The target is a DUF2726 domain-containing protein from Gilliamella apicola.

Target sequence: MTKPEQILFDRLKKAYPQENYTIGYKVALNRLVKPKHPNNKKRFELSKKIGSKSIDFVITDLSSKLLFLIELDDNSHNNQNAQKRALQKNKILENAGLKLYRFNVKSMPTVDELKVLLQNKEKSISA

Starting nanobody, numbered sequentially along the chain: EVQLVESGGGLVQAGGSLRLSCAASGSTLSTLLSRWYRQAPGKQRELVASINSRGSTDYVDSVKGRFTISRDNAENTLYLQMNSLKPEDTAVYYCWDLRGDYIITRYWGQGTQVTVSS

Backbone model:
Amino acid sequence: MTKPEQILFDRLKKAYPQENYTIGYKVALNRLVKPKHPNNKKRFELSKKIGSKSIDFVITDLSSKLLFLIELDDNSHNNQNAQKRALQKNKILENAGLKLYRFNVKSMPTVDELKVLLQNKEKSISA
Amino acid sequence: EVQLVESGGGLVQAGGSLRLSCAASGSTLSTLLSRWYRQAPGKQRELVASINSRGSTDYVDSVKGRFTISRDNAENTLYLQMNSLKPEDTAVYYCWDLRGDYIITRYWGQGTQVTVSS
């Protein structure tokens, strides 16, 4: 775990205490989503892209329900095309019912900011 | 890029009212949290009010019952209604957003002066 990742992990533990939540680190994306597309070739291509990736932090409730995902991004991902790739990845995850929040390592969320992430996209409360 | 622009500040007599606006220009990015801060001369910037994406609000004790934070998502605008103004409310008021669809980032406005005369 890098230094910024450890700082964020400590803030996550304060915002989402382990008596109510589980925080996963570097979780393989293929354990979180199954590609869904009517075309078999496109489904296979998406499965290959998903299988090579991981998510920095995964927050679940005690019933193992996925609540949201967090990634830390550094300056190498802040170029002109990074937004397009992040949007495509967000769409894949949103189609699977998952929310990804991305933060720059230079501007990591505080404990209070982390607490609002569940309030903003909590589907288990709405259902 | 999102830019926040405050308006509605000015000079007002004690007991009066002002409504501050903070317009966000750019794409309609998802807003997670919005806040108003203020900074009086010679003092540190302090939190005044916050509103989350579900409309839940919080206020510093000195403004409870007098100030109301709200957001119009269709106009991408944050508001602070300030009633029963007191000289101690004199400060530069800053809006603040936590938002983004791609990378969640903090944005600050440039500030608007509020002066409450006795």
């Amino acid at each position: 775990m890098t230094k910024p990742e450890q700082i964020l992990f400590d803030r996550l533990k304060k915002a989402y205490p382990q008596e109510n939540y589980t925080i996963g680190y570097k979780v393989a994306l293929n354990r979180l989503v199954k590609p869904k597309h009517p075309n078999n070739k496109k489904r296979f291509e998406l499965s290959k892209k998903i299988g090579s990736k991981s998510i920095d932090f995964v927050i679940t409730d005690l019933s193992s329900k996925l609540l949201f995902l967090i990634e830390l991004d550094d300056n190498s991902h802040n170029n002109q095309n990074a937004q397009k790739r992040a949007l495509q990845k967000n769409k894949i995850l949103e189609n699977a019912g998952l929310k990804l929040y991305r933060f720059n390592v230079k501007s990591m969320p505080t404990v209070d900011e982390l607490k609002v992430l569940l309030q903003n996209k909590e589907k288990s409360i709405s259902a | 890029e999102v830019q926040l622009v405050e308006s509605g500040g000015g000079l007002v007599q004690a007991g009066g009212s002002l409504r501050l606006s903070c317009a966000a220009s750019g794409s309609t990015l998802s807003t997670l949290l919005s806040r108003w801060y203020r900074q009086a001369p010679g003092k540190q910037r302090e939190l005044v009010a916050s509103i989350n994406s579900r409309g839940s609000t919080d206020y510093v004790d000195s403004v409870k019952g007098r100030f109301t934070i709200s957001r119009d998502n269709a106009e991408n605008t944050l508001y602070l209604q300030m009633n029963s103004l007191k000289p101690e409310d004199t400060a530069v008021y800053y809006c603040w957003d936590l938002r983004g669809d791609y990378i969640i980032t903090r944005y600050w406005g440039q500030g608007t002066q509020v002066t409450v005369s006795s």

All structures and binding effects are computed rather than measured, and may be mistaken.

## Trial 1: L32I/Y102F/I103V

Binder L32 rests against target Y101, binder Y102 against target Q83, A86 and L87, and binder I103 against target R102 and F103. With these changes, the binder is predicted to grip the target far worse. No reliable complex emerges, leaving the loss from three conservative changes unexplained.

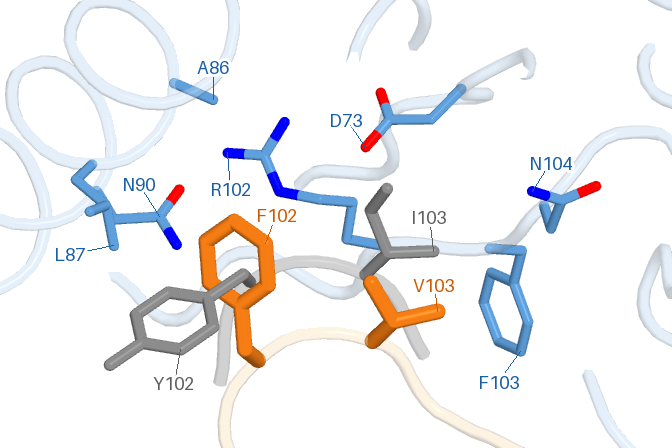
Y102F/I103V near target L87, R102 and F103, with old side chains gray, new ones orange and target residues blue. The close-ups each come from a single predicted structure, whose polar contacts are dashed; a bond that most other predictions lack is treated as absent in the text.

## Trial 2: N52F/S53T/I104F

In CDR2, N52 grazes target V116 and Q119, and S53 hydrogen-bonds to target N120. In CDR3, I104 contacts target Y101 and F103 and pairs backbones with target R102. This variant likely ranks far below the running best as a binder. Its placement is uncertain; the added bulk may crowd the interface.

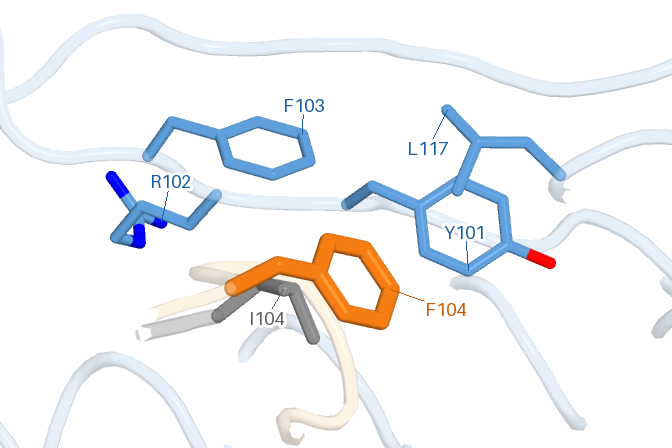
I104F, overlaid on the earlier pose, near target Y101, R102 and F103.

## Trial 3: N52T/S56N

Binder N52 lies loosely beside target V116 and Q119, while binder S56 has no consistent partner. Per the model, N52T/S56N probably boosts affinity, and it becomes the running best. T52 now also brushes target N120, and N56 brushes target Q119 and K123. Such light contacts do not clearly explain the gain.

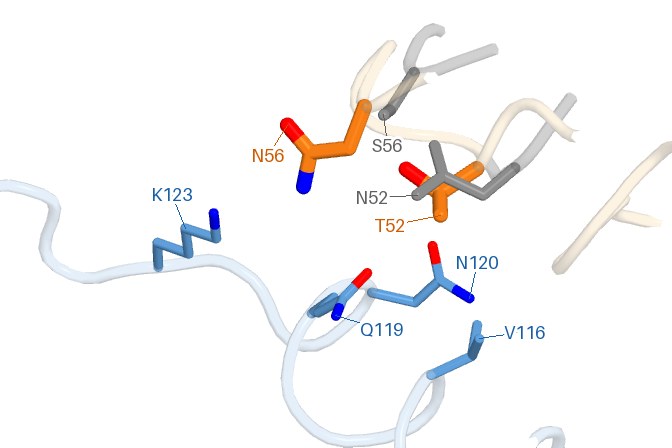
N52T/S56N near target V116, Q119, N120 and K123.

## Trial 4: L32E/L33V/D101N

Binder L32 contacts target Y101 and hydrogen-bonds through its backbone to target N120. Binder L33 covers target V116, and binder D101 grazes target N90. Together, the changes yield a much looser predicted binder, with no dependable pose. The shorter valine may cover V116 poorly, but its effect is not isolated.

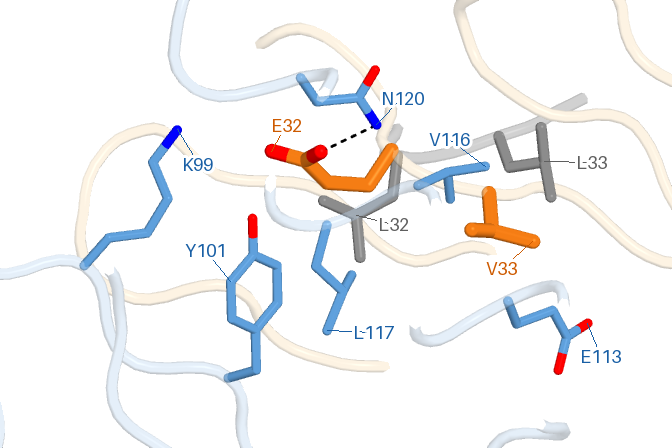
L32E/L33V near target K99, Y101 and V116.

## Trial 5: R35F/S53G/R106M

Binder R35 skims target D112, and binder S53 hydrogen-bonds to target N120. Binder R106 forms a salt bridge with target E113 and hydrogen bonds with target S107 and M108. The mutant's predicted binding is greatly diminished, and the complex is unresolved. Losing the serine hydroxyl or a positive charge near D112 may contribute.

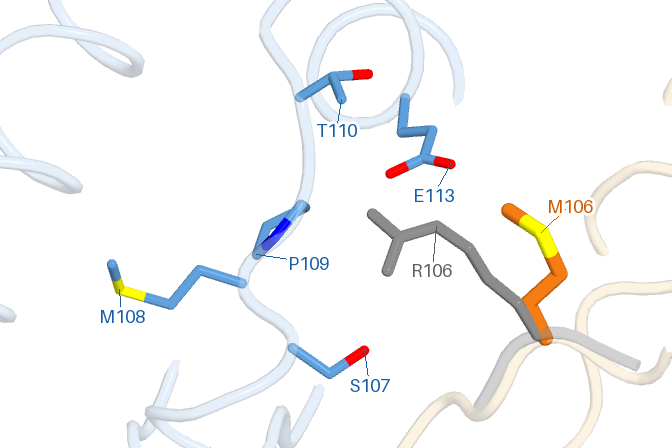
R106M, overlaid on the earlier pose, near target S107, M108 and E113.

## Trial 6: S53N/Y102I

Binder S53 hydrogen-bonds to target N120, while binder Y102 rests on target L87 and bonds through its backbone to target R102. With S53N/Y102I, the modelled grip is worse. N53 only grazes N120, and I102 only skims target A86, N90 and R102. The lost hydrogen bonds plausibly explain the decline.

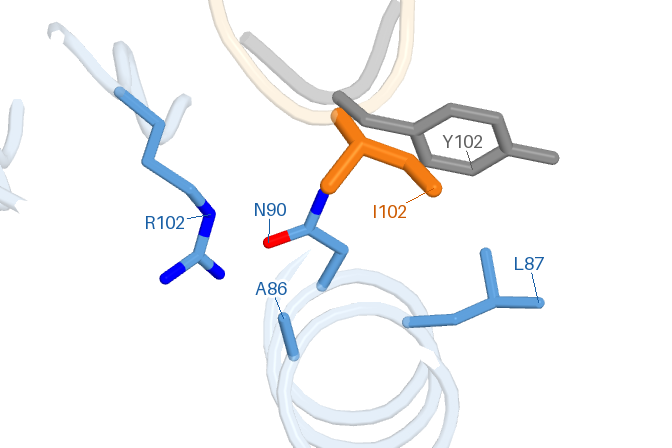
Y102I near target A86, L87, N90 and R102.

## Trial 7: L33Y/L98V/Y102D

Binder L33, L98 and Y102 sit against target V116, E113 and L87, respectively. The variant is expected to rank far below the running best. It finds no convincing pose, although an aspartate would be a poor chemical match for nonpolar L87.

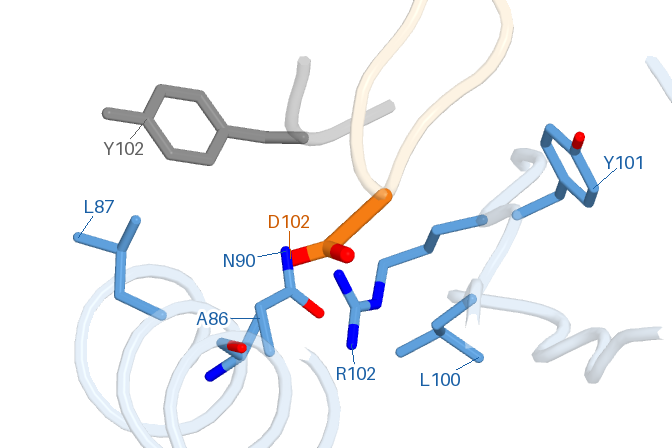
Y102D, overlaid on the earlier pose, near target A86, L87 and R102.

## Trial 8: Y102W/I103W

Binder Y102 contacts target L87 and R102, and binder I103 nestles among target D73, S76, R102 and F103. Per the model, the pair probably lowers affinity. W102 meets target N90 and pairs backbones with R102, while W103 keeps D73 and R102. Binder D101 gains a backbone hydrogen bond to target K99, but binder S53 loses its own to target N120. The large rings may unseat the binder slightly.

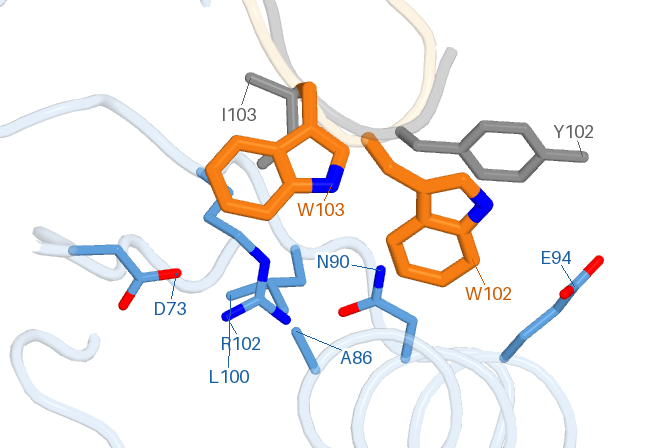
Y102W/I103W near target D73, N90 and R102, with the old binder overlaid on the new pose.

## Trial 9: S53R/I103Q/R106P

Binder S53 bonds to target N120, binder I103 adjoins target R102 and F103, and binder R106 engages target S107, M108 and E113. These changes yield a far looser binder in the prediction. No pose is trustworthy; arginine may not fit the serine's site, and proline may distort CDR3.

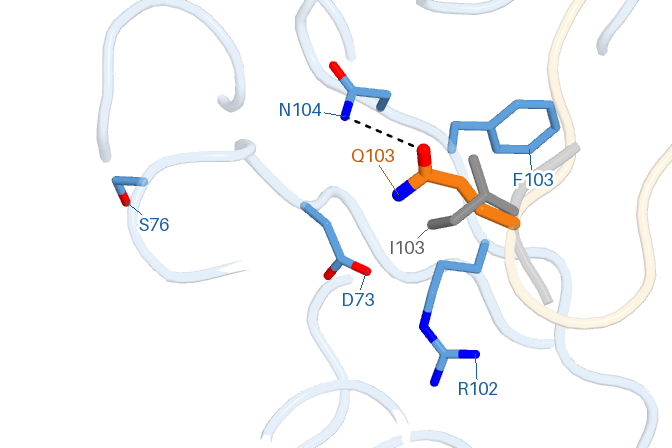
I103Q near target D73, S76, R102 and F103.

## Trial 10: L33F/L98S

Binder L33 contacts target V116, and binder L98 contacts target E113. The mutant's computed binding is sharply diminished. The nanobody docks differently, with F33 against target F103 and E113 and S98 lacking a stable partner. Removing nonpolar bulk at binder position 98 is a possible cause.

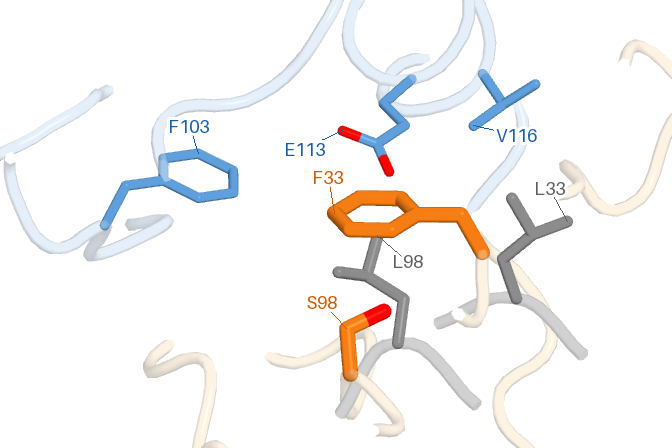
L33F/L98S near target F103, E113 and V116.

## Trial 11: L33F/R106F

Binder L33 covers target V116, and binder R106 makes polar contacts with target S107, M108 and E113. With L33F/R106F, the predicted grip is about the same, so the running best stands. In a different pose, F33 meets target F103, E113, V116 and L117, and F106 meets target R102, F103 and N104. Nonpolar packing apparently can replace the arginine's bonds. L33F is tolerated here, which casts suspicion on L98S in trial 10.

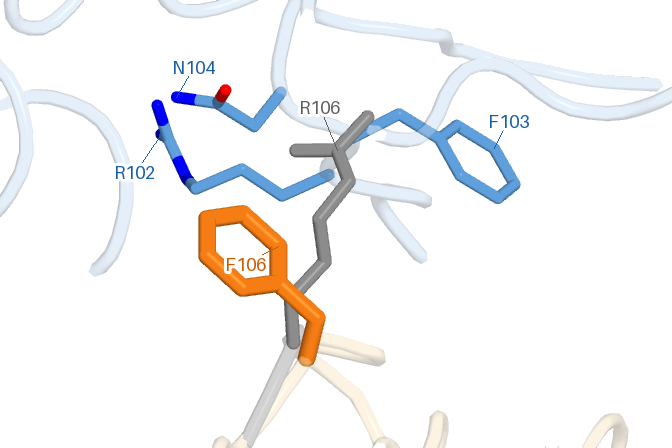
R106F near target R102, F103 and N104, with the old binder overlaid on the new pose.

## Trial 12: L32F/L33Q

Binder L32 contacts target Y101 and N120, and binder L33 contacts target V116. The variant likely ranks well below the running best, by a large margin. The pose changes, leaving F32 only brushing target K99, Y101 and N120, and Q33 brushing V116. Polar glutamine probably suits this nonpolar patch poorly.

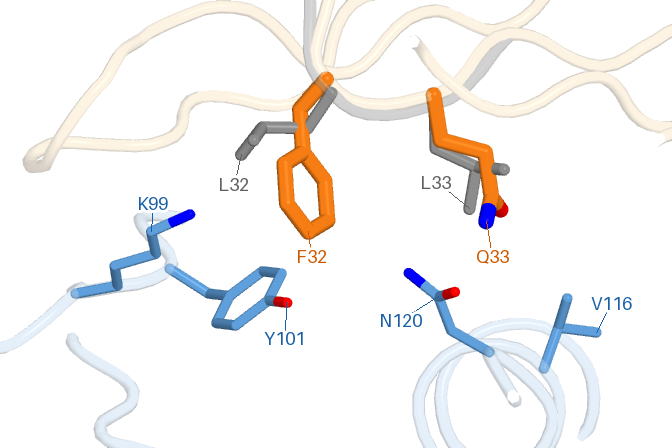
L32F/L33Q near target K99, Y101, V116 and N120, with the old binder overlaid on the new pose.

## Trial 13: L32I/R54Q

Binder L32 contacts target Y101 and N120, while binder R54 lies along target N120 and E122. Per the model, the pair probably leaves affinity about unchanged, and it is not kept. I32 retains Y101, Q54 grazes N120, and binder R106 switches its hydrogen bond to the backbone of target S107. The contacts given up appear dispensable.

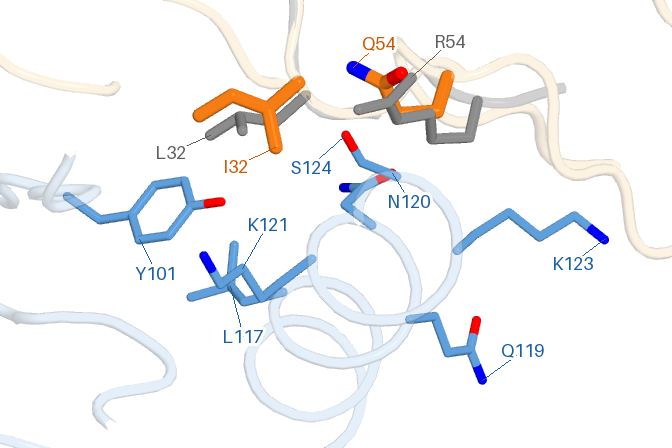
L32I/R54Q near target Y101, N120 and K123.

## Trial 14: L32K/L98I/Y102F

Binder L32 sits against target Y101, binder L98 against target E113, and binder Y102 against target L87. The changes yield a looser predicted binder. In a new pose, K32 only grazes target N120, and I98 moves against that residue. F102 contacts target E94 and G97 and pairs backbones with target L100. These gains may not offset the lost contacts.

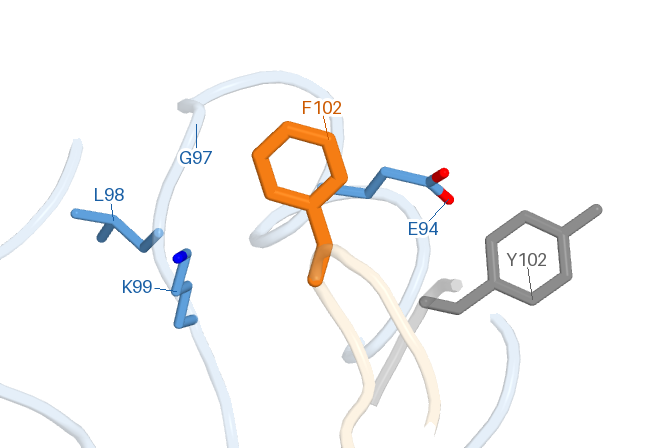
Y102F near target E94, G97 and K99, with the old binder overlaid on the new pose.

## Trial 15: L32E/D101N/R106L

Binder L32 contacts target Y101, binder D101 skims target N90, and binder R106 bonds to target S107, M108 and E113. The mutant's predicted binding is greatly enhanced, making it the running best.

The pose shifts. E32 forms a salt bridge with target K99 and both contacts and hydrogen-bonds to Y101. N101 brushes K99, and L106 rests against target F103 and S107. Binder L33 reaches target L117, binder R35 forms a salt bridge with target D112, and framework Y37 hydrogen-bonds to E113. Binder L98 leaves E113, and binder S53 and Y102 lose their backbone bonds to target N120 and R102.

Better charge pairing and nonpolar packing probably drive the gain. Trial 4 also carried L32E/D101N, so that pair seems to need R106L, an intact L33, or both.

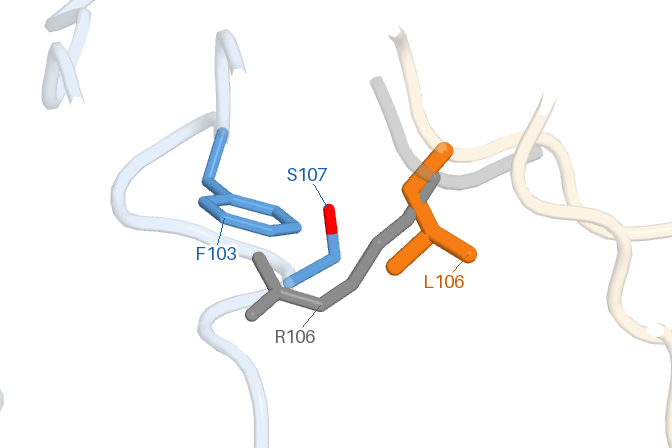
R106L near target F103 and S107, with the old binder overlaid on the new pose.

## Trial 16: Y102A/I103V

Binder Y102 now contacts target E94 and G97 and pairs backbones with target L100. Binder I103 touches target N90, L100 and R102. With Y102A/I103V, the modelled grip is about the same, and the changes are not kept. A102 retains E94 and the backbone bond, while V103 retains N90. In this pose, backbone pairing seems to matter more than these side chains.

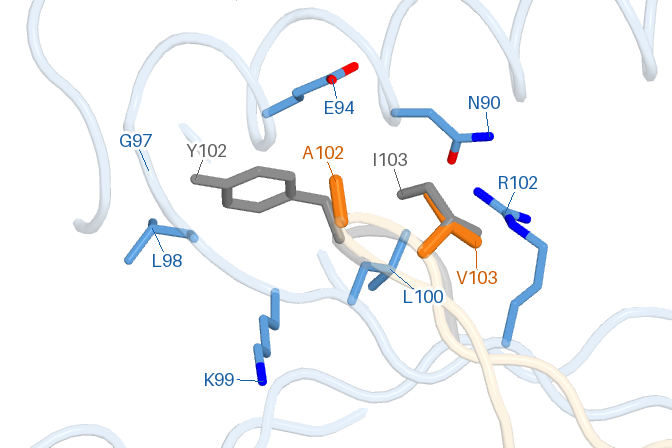
Y102A/I103V near target N90, E94 and L100.

## Trial 17: R35K/N56R/Y102R

Binder R35 pairs with target D112 and lies against target E113. Binder N56 grazes target K123, and binder Y102 contacts target E94, G97 and L100. The variant is predicted to rank far below the running best.

K35 pairs with E113 instead, R56 hydrogen-bonds to target Q119, and R102 keeps the tyrosine's contacts while adding a bond to the G97 backbone. Binder E32 gains a backbone bond to target N120, and binder L33 trades target L117 for E113. Binder T52 loses its packing against N120, and binder W96 loses its hydrogen bond to E113. Disturbing the D112/E113 network may outweigh the new bonds.

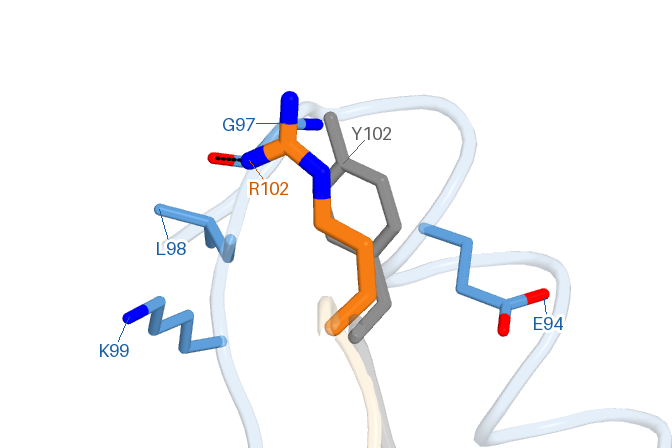
Y102R near target E94, G97 and K99.

## Trial 18: R35T/N101F/I103F

Binder R35 engages target D112 and E113, binder N101 brushes target K99, and binder I103 contacts target N90, L100 and R102. Per the model, the changes probably lower affinity drastically, and no credible complex forms. Threonine cannot make the D112 salt bridge, though the added rings may also interfere.

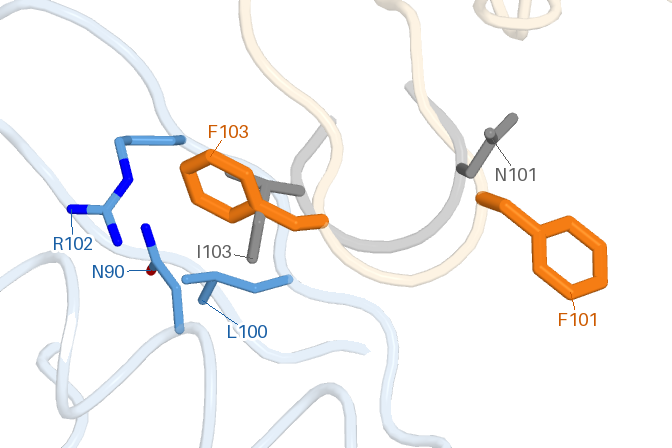
N101F/I103F near target N90, L100 and R102.

## What the predictions favor

The best design carries L32E/N52T/S56N/D101N/R106L from trials 3 and 15. It is predicted to bind far better than the start, with a confidently modelled interface.

Final sequence: EVQLVESGGGLVQAGGSLRLSCAASGSTLSTELSRWYRQAPGKQRELVASITSRGNTDYVDSVKGRFTISRDNAENTLYLQMNSLKPEDTAVYYCWDLRGNYIITLYWGQGTQVTVSS

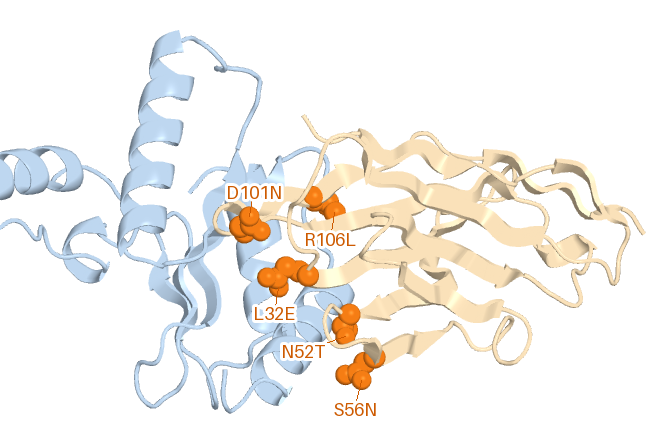
The final complex, with the target pale blue, the binder pale orange and changed side chains as orange spheres.

The predictions favor a CDR3 that pairs with the target's strand, through backbone bonds from binder position 102 to target L100 and from binder I104 to target L100 and R102. In this pose, smaller side chains are tolerated at binder positions 102 and 103.

Target Y101, F103, V116 and L117 favor nonpolar partners, supplied by leucines at binder positions 33, 98 and 106. Around them, binder E32 complements target K99 and Y101, binder R35 pairs with target D112, and binder Y37 and W96 hydrogen-bond to target E113. Target N120 takes hydrogen bonds from the small polar side chains of binder T52 and S53.

The changes to avoid are replacements of binder R35, S53 or L98, polar or shorter residues at binder position 33, and aromatic rings at binder positions 103 and 104. Every variant carrying one is predicted to bind worse, although each was tested only alongside other changes.